User: The target is the integrase from Pourcelvirus, possibly a single domain of it: MNKWRVFPLRIGGKWAICTDNGEGYIFLKDGDKYVRFVSKSAAQARVDEENSYMALEQKHLGDADKKTGIYSPVASKDQVLEFLQNACRAYGAYEVTKMLCEVTKASSEEFLTHGNTGAIIHADAKILHTAVLHMAISHPLRAMDLKGLT

The starting design is a 67-residue minibinder: SMSYEEAIAELLAAASGYSASIREMMVEEFRYIYEMLGGPLTRLSFENTKDFVMESVLEEAAEEAAN

The two are predicted to dock like this:
Amino acid sequence: MNKWRVFPLRIGGKWAICTDNGEGYIFLKDGDKYVRFVSKSAAQARVDEENSYMALEQKHLGDADKKTGIYSPVASKDQVLEFLQNACRAYGAYEVTKMLCEVTKASSEEFLTHGNTGAIIHADAKILHTAVLHMAISHPLRAMDLKGLT
Amino acid sequence: SMSYEEAIAELLAAASGYSASIREMMVEEFRYIYEMLGGPLTRLSFENTKDFVMESVLEEAAEEAAN
């Protein structure tokens, strides 16, 4: 699939996002609705985000060919959001963030030799760890759990 | 592949429940996109462009009505 690009619409003077998937042109959707932006810069920022995700996903898939299933496109973003929503209902955002921090740290160790992918995962793990500490100190009841974080 | 004339006929059939003004806006936007992207129309490319055009025109019309 080719990179996403900004597409100027005639109607409303707005900006859409499209790509050519080899079988035809497709337009970017958020869920069931096509995205349209009032400004070109907003559309370009979204294009850059989607292209960056696509590049990271392709690199991750290539690395996963040698390992079973650690990063896989088998779940859509919508399915992942549903799982996170259910997890947050069951455990709360603080606990889910702690779990994400642990998963990200484990992934960073697994991909230490994978260049930019490993470095990105390591940086994300540091940011998540800091977020967990901030969440823990922001409420007195959570401060009782801080002893479990090293 | 589809001819442009076949595509417009199918677009107009899909839009038959809307006003003449809305149908005209859909045809104009479809033609614009067709000319900008080029290439032959496949069934898939037509369906994608039709859905996108119809949604875009209807949303823009609703925004104008709300102002």

How does it sit?

Reply: All structures and binding outcomes here are computed predictions, not measurements. Binder helices 2 and 3 lie across the target's strands and loops. The binder's Y32, I33 and F52 cover a hydrophobic patch that includes target F7, L9 and F27. Binder E29 and E55 hydrogen-bond to the target backbone, while E28, E59, E60 and E63 pair with the target's basic R10, K14, K33 and R36. This design is the first baseline, and each edit is to the binder.

User: What does I33→D do?

Reply: It is predicted to destabilize the complex. D33 still touches target F7, but puts a charge against an aromatic ring, probably at a cost in lost hydration. Neighboring Y32 also loses its hydrogen bond to the target's P8 backbone.

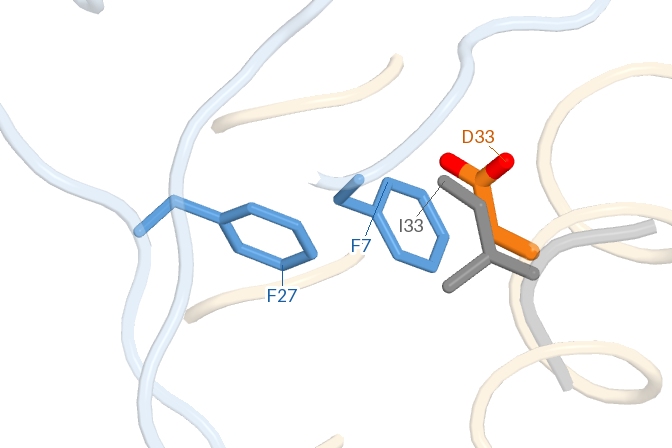
I33→D near target F7 and F27, with the old side chain gray, the new one orange and target residues blue. Each close-up shows one of several predicted models, with close polar atoms joined by dashes; the description keeps to bonds found in a majority of the models.

User: And S45→T, in helix 3?

Reply: Predicted binding improves. Serine only grazes target G24 and Y25, whereas threonine rests against Y25 and hydrogen-bonds to its backbone. The added methyl plausibly snugs the fit while keeping a hydroxyl, although binder L37 and T42 lose hydrogen bonds. This becomes the baseline.

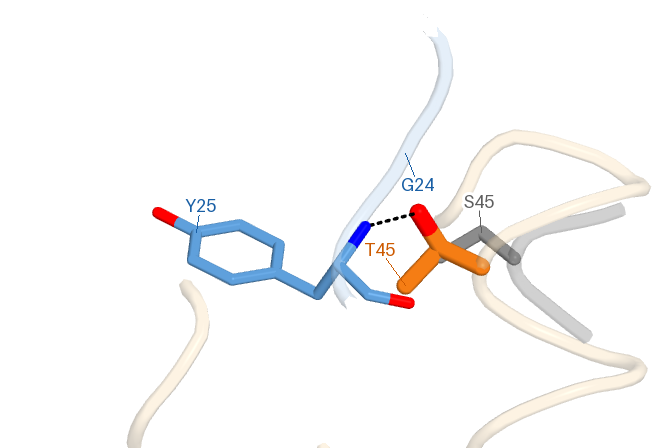
S45→T beside target G24 and Y25.

User: What about N48→D?

Reply: It scores level with the baseline and is not kept. N48 bonds to the target's Y25 backbone; D48 instead bonds to the F27 backbone and Y34, and touches I26. Contacts shift elsewhere too, and the richer network brings no net predicted gain.

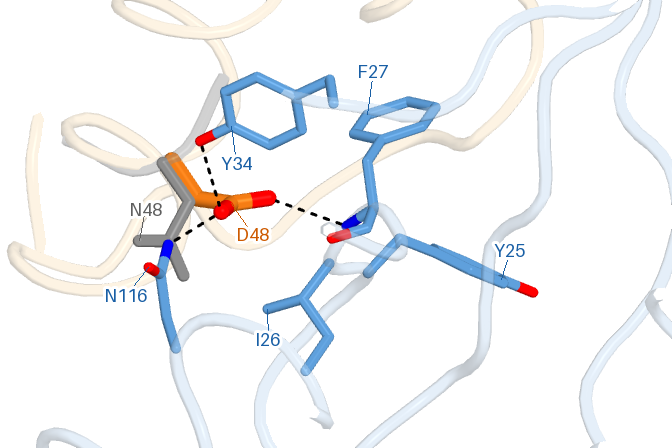
N48→D with target Y25, I26, F27 and Y34, the old binder overlaid on the new pose.

User: How does E29→Q/E59→W/E63→Y fare?

Reply: It scores far below the baseline. No reliable bound arrangement emerges, so the new contacts are unknown. The glutamates had formed salt bridges with target R10, K14, K33 and R36. Removing that much complementary charge may be responsible, but no single edit can be blamed.

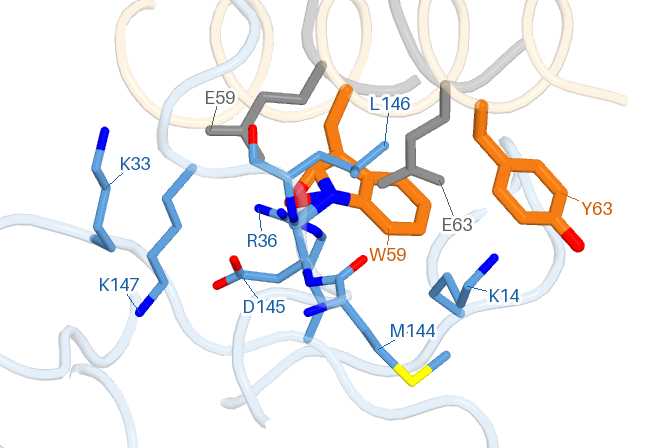
E59→W/E63→Y, shown with target residues including K14, K33 and R36.

User: Then E60→L?

Reply: Predicted binding is unchanged, so E60 stays. Leucine keeps the contact with target I11 but gives up G12 and the salt bridges to K14 and R36. Those bridges may be dispensable because other binder glutamates serve the same basic residues.

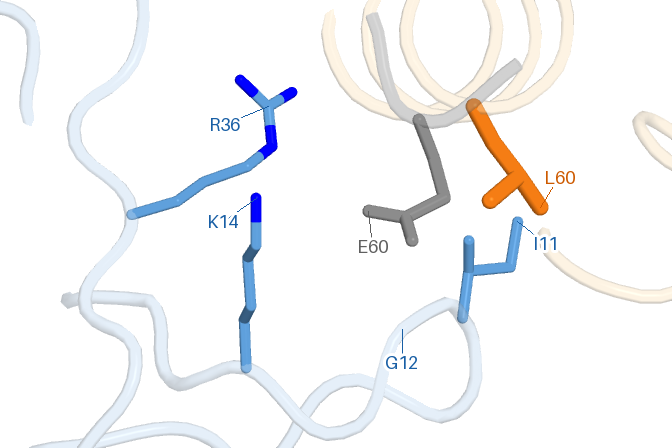
E60→L among target I11, G12, K14 and R36.

User: What happens with L37→G, in the loop after helix 2?

Reply: It is predicted to stabilize the complex and becomes the baseline. Leucine lies against target F7 and Y25, while glycine hardly reaches Y25. However, binder I33 now meets Y25 and F27, and Y32 gains F7. Removing the side chain may let helix 2 settle onto the aromatic patch.

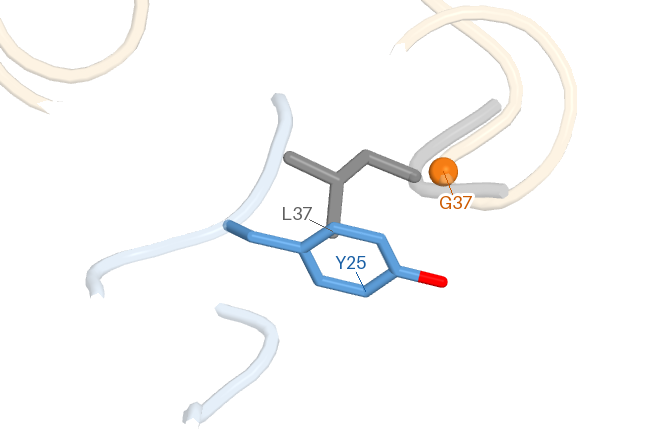
L37→G near target Y25, the old binder overlaid on the new pose.

User: And P40→K in that loop?

Reply: The variant ties with the baseline, and proline stays. P40 skims target E23 and G24. Lysine lies alongside E23 but forms no salt bridge, so the opposite charges seem to add little.

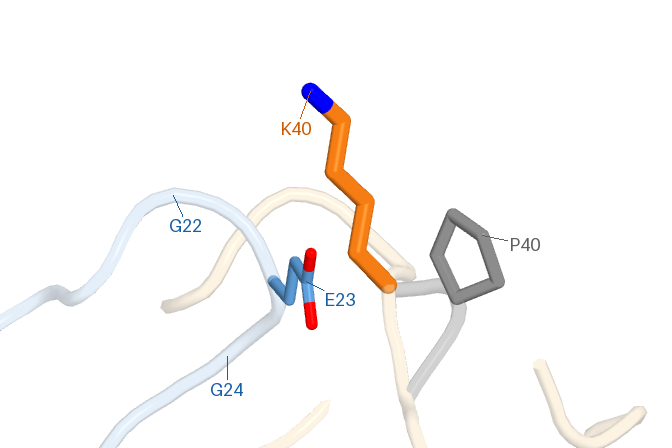
P40→K beside target G22, E23 and G24.

User: What does V57→W do?

Reply: Predicted binding is reduced. Both side chains touch only target I11, so the large ring finds no new partner. Binder E28, E29 and Y32 lose contacts along target L9 to I11, suggesting that the bulk disturbs helix 2.

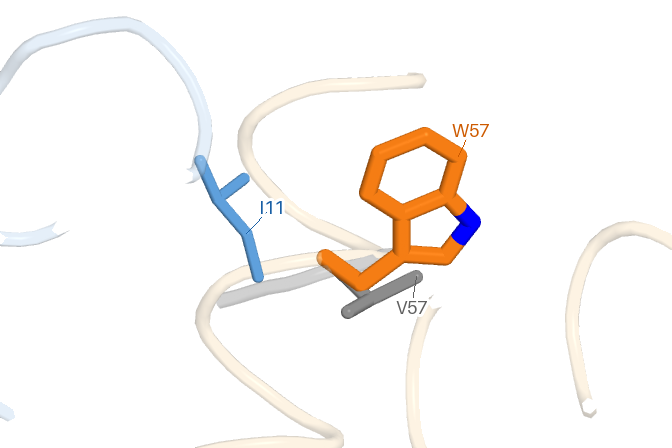
V57→W next to target I11.

User: And E55→T?

Reply: It is predicted to destabilize the complex greatly. In the baseline, E55 touches target K33 and Y34, hydrogen-bonds to the Y34 backbone and pairs with R36. Short, neutral threonine keeps only the nonpolar Y34 contact. New polar contacts from binder D51 apparently cannot compensate.

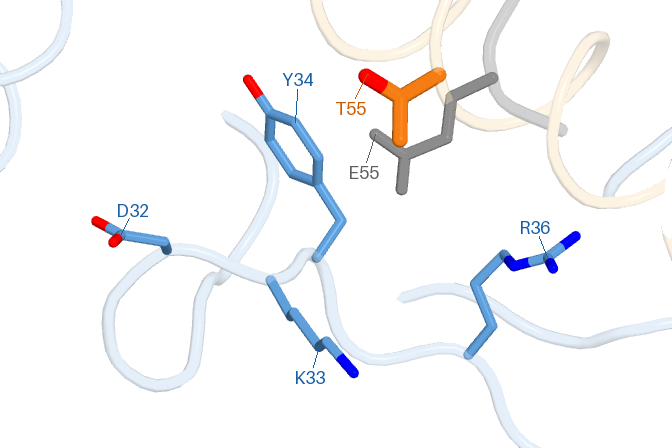
E55→T with target D32, K33, Y34 and R36.

User: How about Y32→L?

Reply: It scores below the baseline. Tyrosine spans target F7, L9 and R10 and hydrogen-bonds to the P8 backbone, while leucine reaches only R10. Binder E28 and E29 also lose polar contacts with R10. The broad ring and its hydroxyl probably seat this part of helix 2.

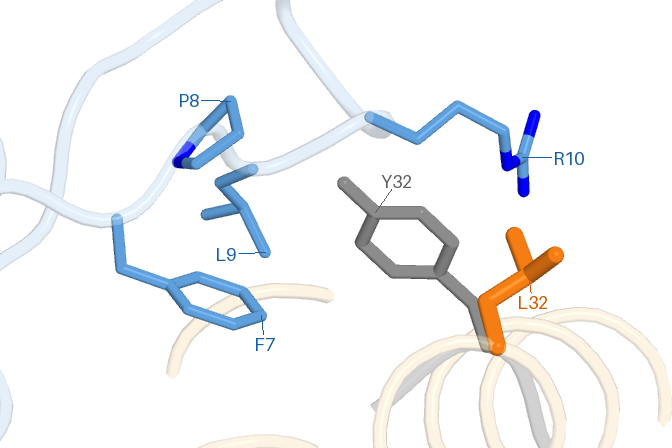
Y32→L along target F7, P8, L9 and R10.

User: What about E29→T?

Reply: Predicted binding holds steady, and E29 stays. Glutamate bonds to the backbone of target R10 and I11 and forms a salt bridge with R10; threonine merely brushes L9 and I11. The contacts don't explain why that loss costs so little.

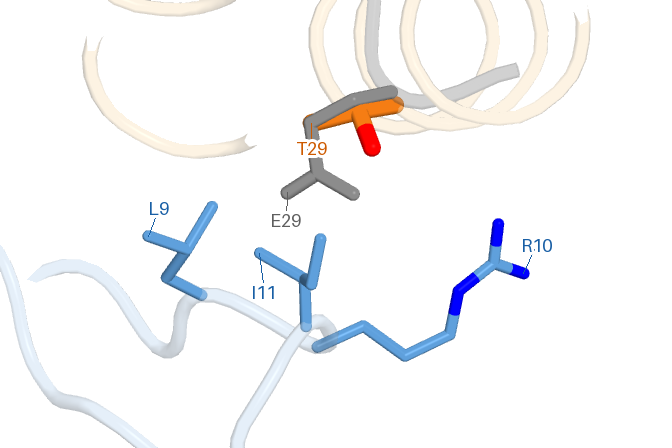
E29→T near target L9, R10 and I11.

User: And E55→M?

Reply: Predicted binding is sharply reduced. Methionine touches target Y34 but loses the backbone hydrogen bond and the R36 salt bridge. It has roughly glutamate's reach yet fares like threonine, which points to the carboxylate, rather than length alone, as what matters.

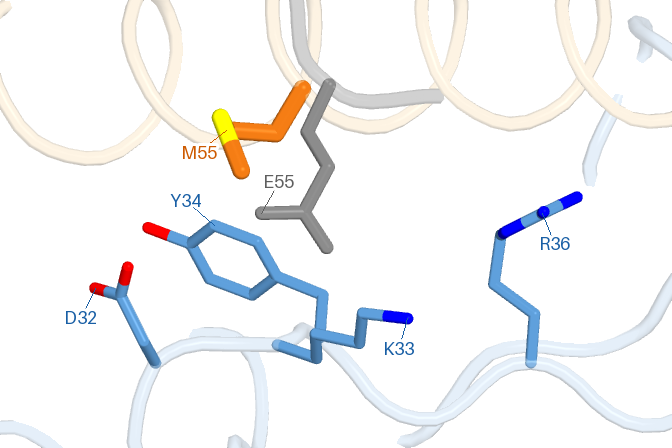
E55→M with target D32, K33, Y34 and R36.

User: How does E29→M/N48→V/S56→W come out?

Reply: It scores far below the baseline. M29 touches target L9 and I11 without glutamate's polar bonds. V48 loses the hydrogen bonds to target F27 and Y34 that N48 makes in this baseline. W56 trades serine's hydrogen bond to R36 for broad contact with L9, K14, A16 and R36. The added hydrophobic surface seemingly cannot replace the polar bonds, though the edits' shares are unknown.

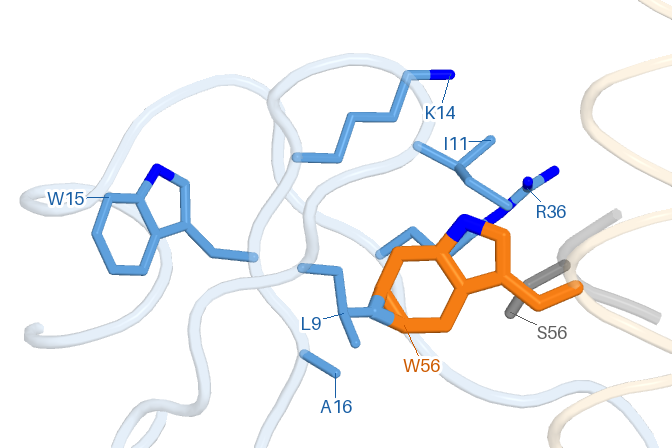
S56→W among target residues including L9, K14, A16 and R36.

User: And M25→L/N48→D/F52→M?

Reply: Together they are predicted to stabilize the complex, and all three enter the baseline. L25, like methionine, is at the fringe near target I11. D48 keeps asparagine's bonds to target F27 and Y34 and adds further hydrogen bonding and contact with Y34. M52 retains L9, F27 and Y34 but leaves A16. Flexible methionine might help D48 settle, but N48→D alone was neutral on an earlier baseline, and no edit can take sole credit.

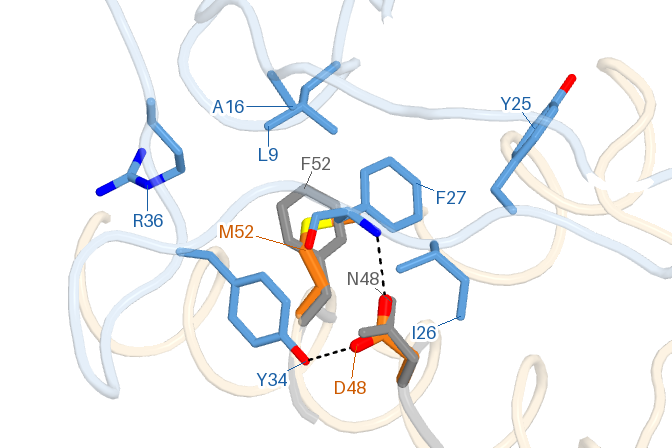
N48→D/F52→M with target residues including L9, I26, F27 and Y34.

User: What does T45→W do?

Reply: Predicted binding falls steeply. T45 now nestles against target E23 through I26 and hydrogen-bonds to the E23 backbone. Tryptophan keeps only G24 and Y25, and binder I33, T42 and L44 lose contacts too. The ring is probably too large for this close approach.

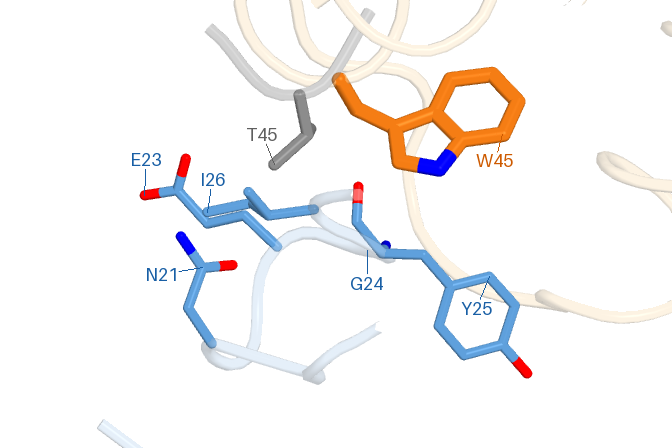
T45→W beside target N21 and E23 through I26.

User: And next door, L44→M?

Reply: It scores about the same as the baseline and is not adopted. Either side chain rests on target I26, as expected for an exchange of similar hydrophobic residues.

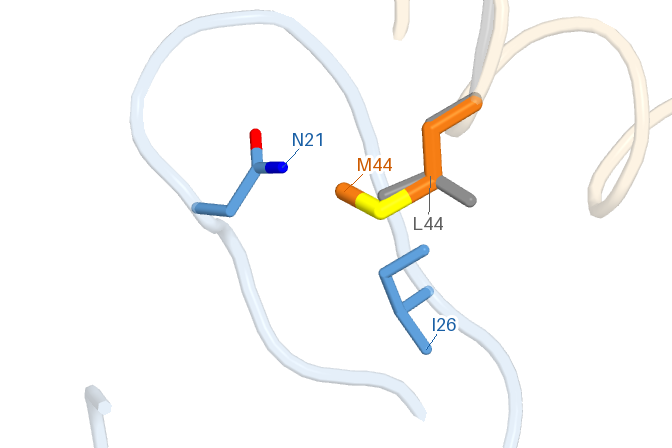
L44→M near target N21 and I26.

User: What about L44→Y?

Reply: Predicted binding is unchanged, so leucine remains. Tyrosine leaves target I26 for D124 and I127, hydrogen-bonding to D124. One set of contacts appears to offset the other.

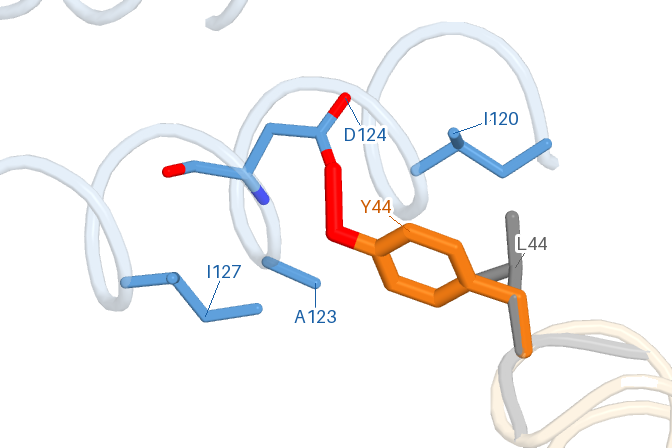
L44→Y with target I120, A123, D124 and I127, the old binder overlaid on the new pose.

User: And T45→Q?

Reply: It is predicted to destabilize the complex. Glutamine still touches target E23, G24 and I26, but loses Y25 and the backbone hydrogen bond. Alongside serine and tryptophan, this suggests the site favors a compact hydroxyl-bearing residue with a little nonpolar bulk.

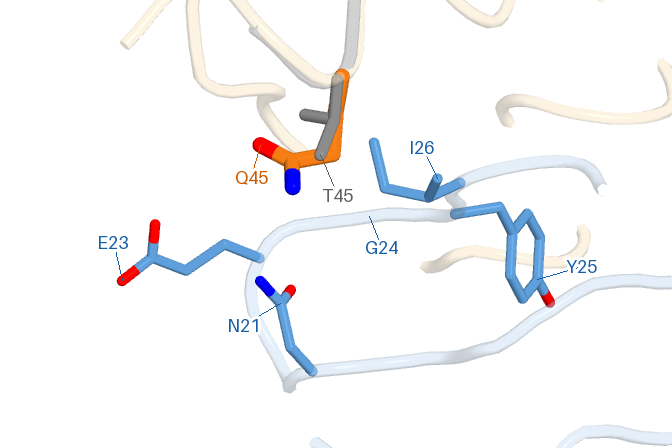
T45→Q beside target N21 and E23 through I26.

User: Which design comes out best overall?

Reply: The one carrying M25→L/L37→G/S45→T/N48→D/F52→M. It scores far above the start, with a confidently predicted interface: SMSYEEAIAELLAAASGYSASIRELMVEEFRYIYEMGGGPLTRLTFEDTKDMVMESVLEEAAEEAAN

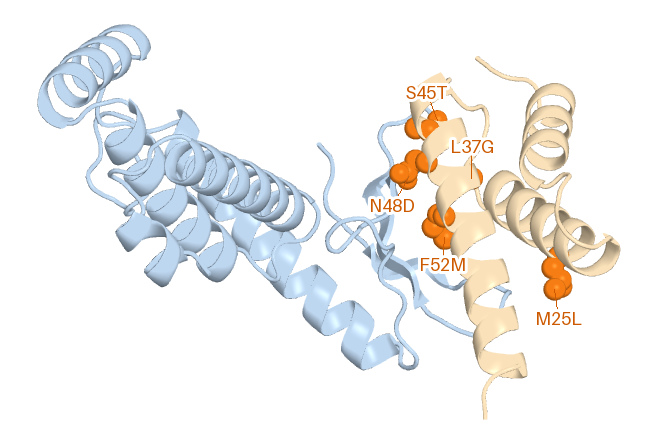
The final complex, with the target pale blue, the binder pale orange and side chains that differ from the start as orange spheres.

User: So what does this target want from a binder?

Reply: The predictions favor a close hydrophobic fit over target F7, L9, Y25 and F27, bordered by hydrogen bonds to the target backbone. On the binder, that means tyrosine at 32, a nonpolar residue such as isoleucine at 33, glycine rather than leucine at 37, and threonine at 45. Glutamate at 55, facing target Y34 and R36, is strongly favored. D48 and M52 sit well around target F27 and Y34, though their benefit appears only in combination, together with L25.

Positions 29, 40, 44 and 60 tolerate the single edits tried. Even so, the predictions favor keeping acidic residues opposite the target's basic side chains, since replacing several at once fares badly. They argue against charge at 33, tryptophan at 57, long or bulky side chains at 45, and trading the polar bonds at 32 or 55 for purely hydrophobic contact.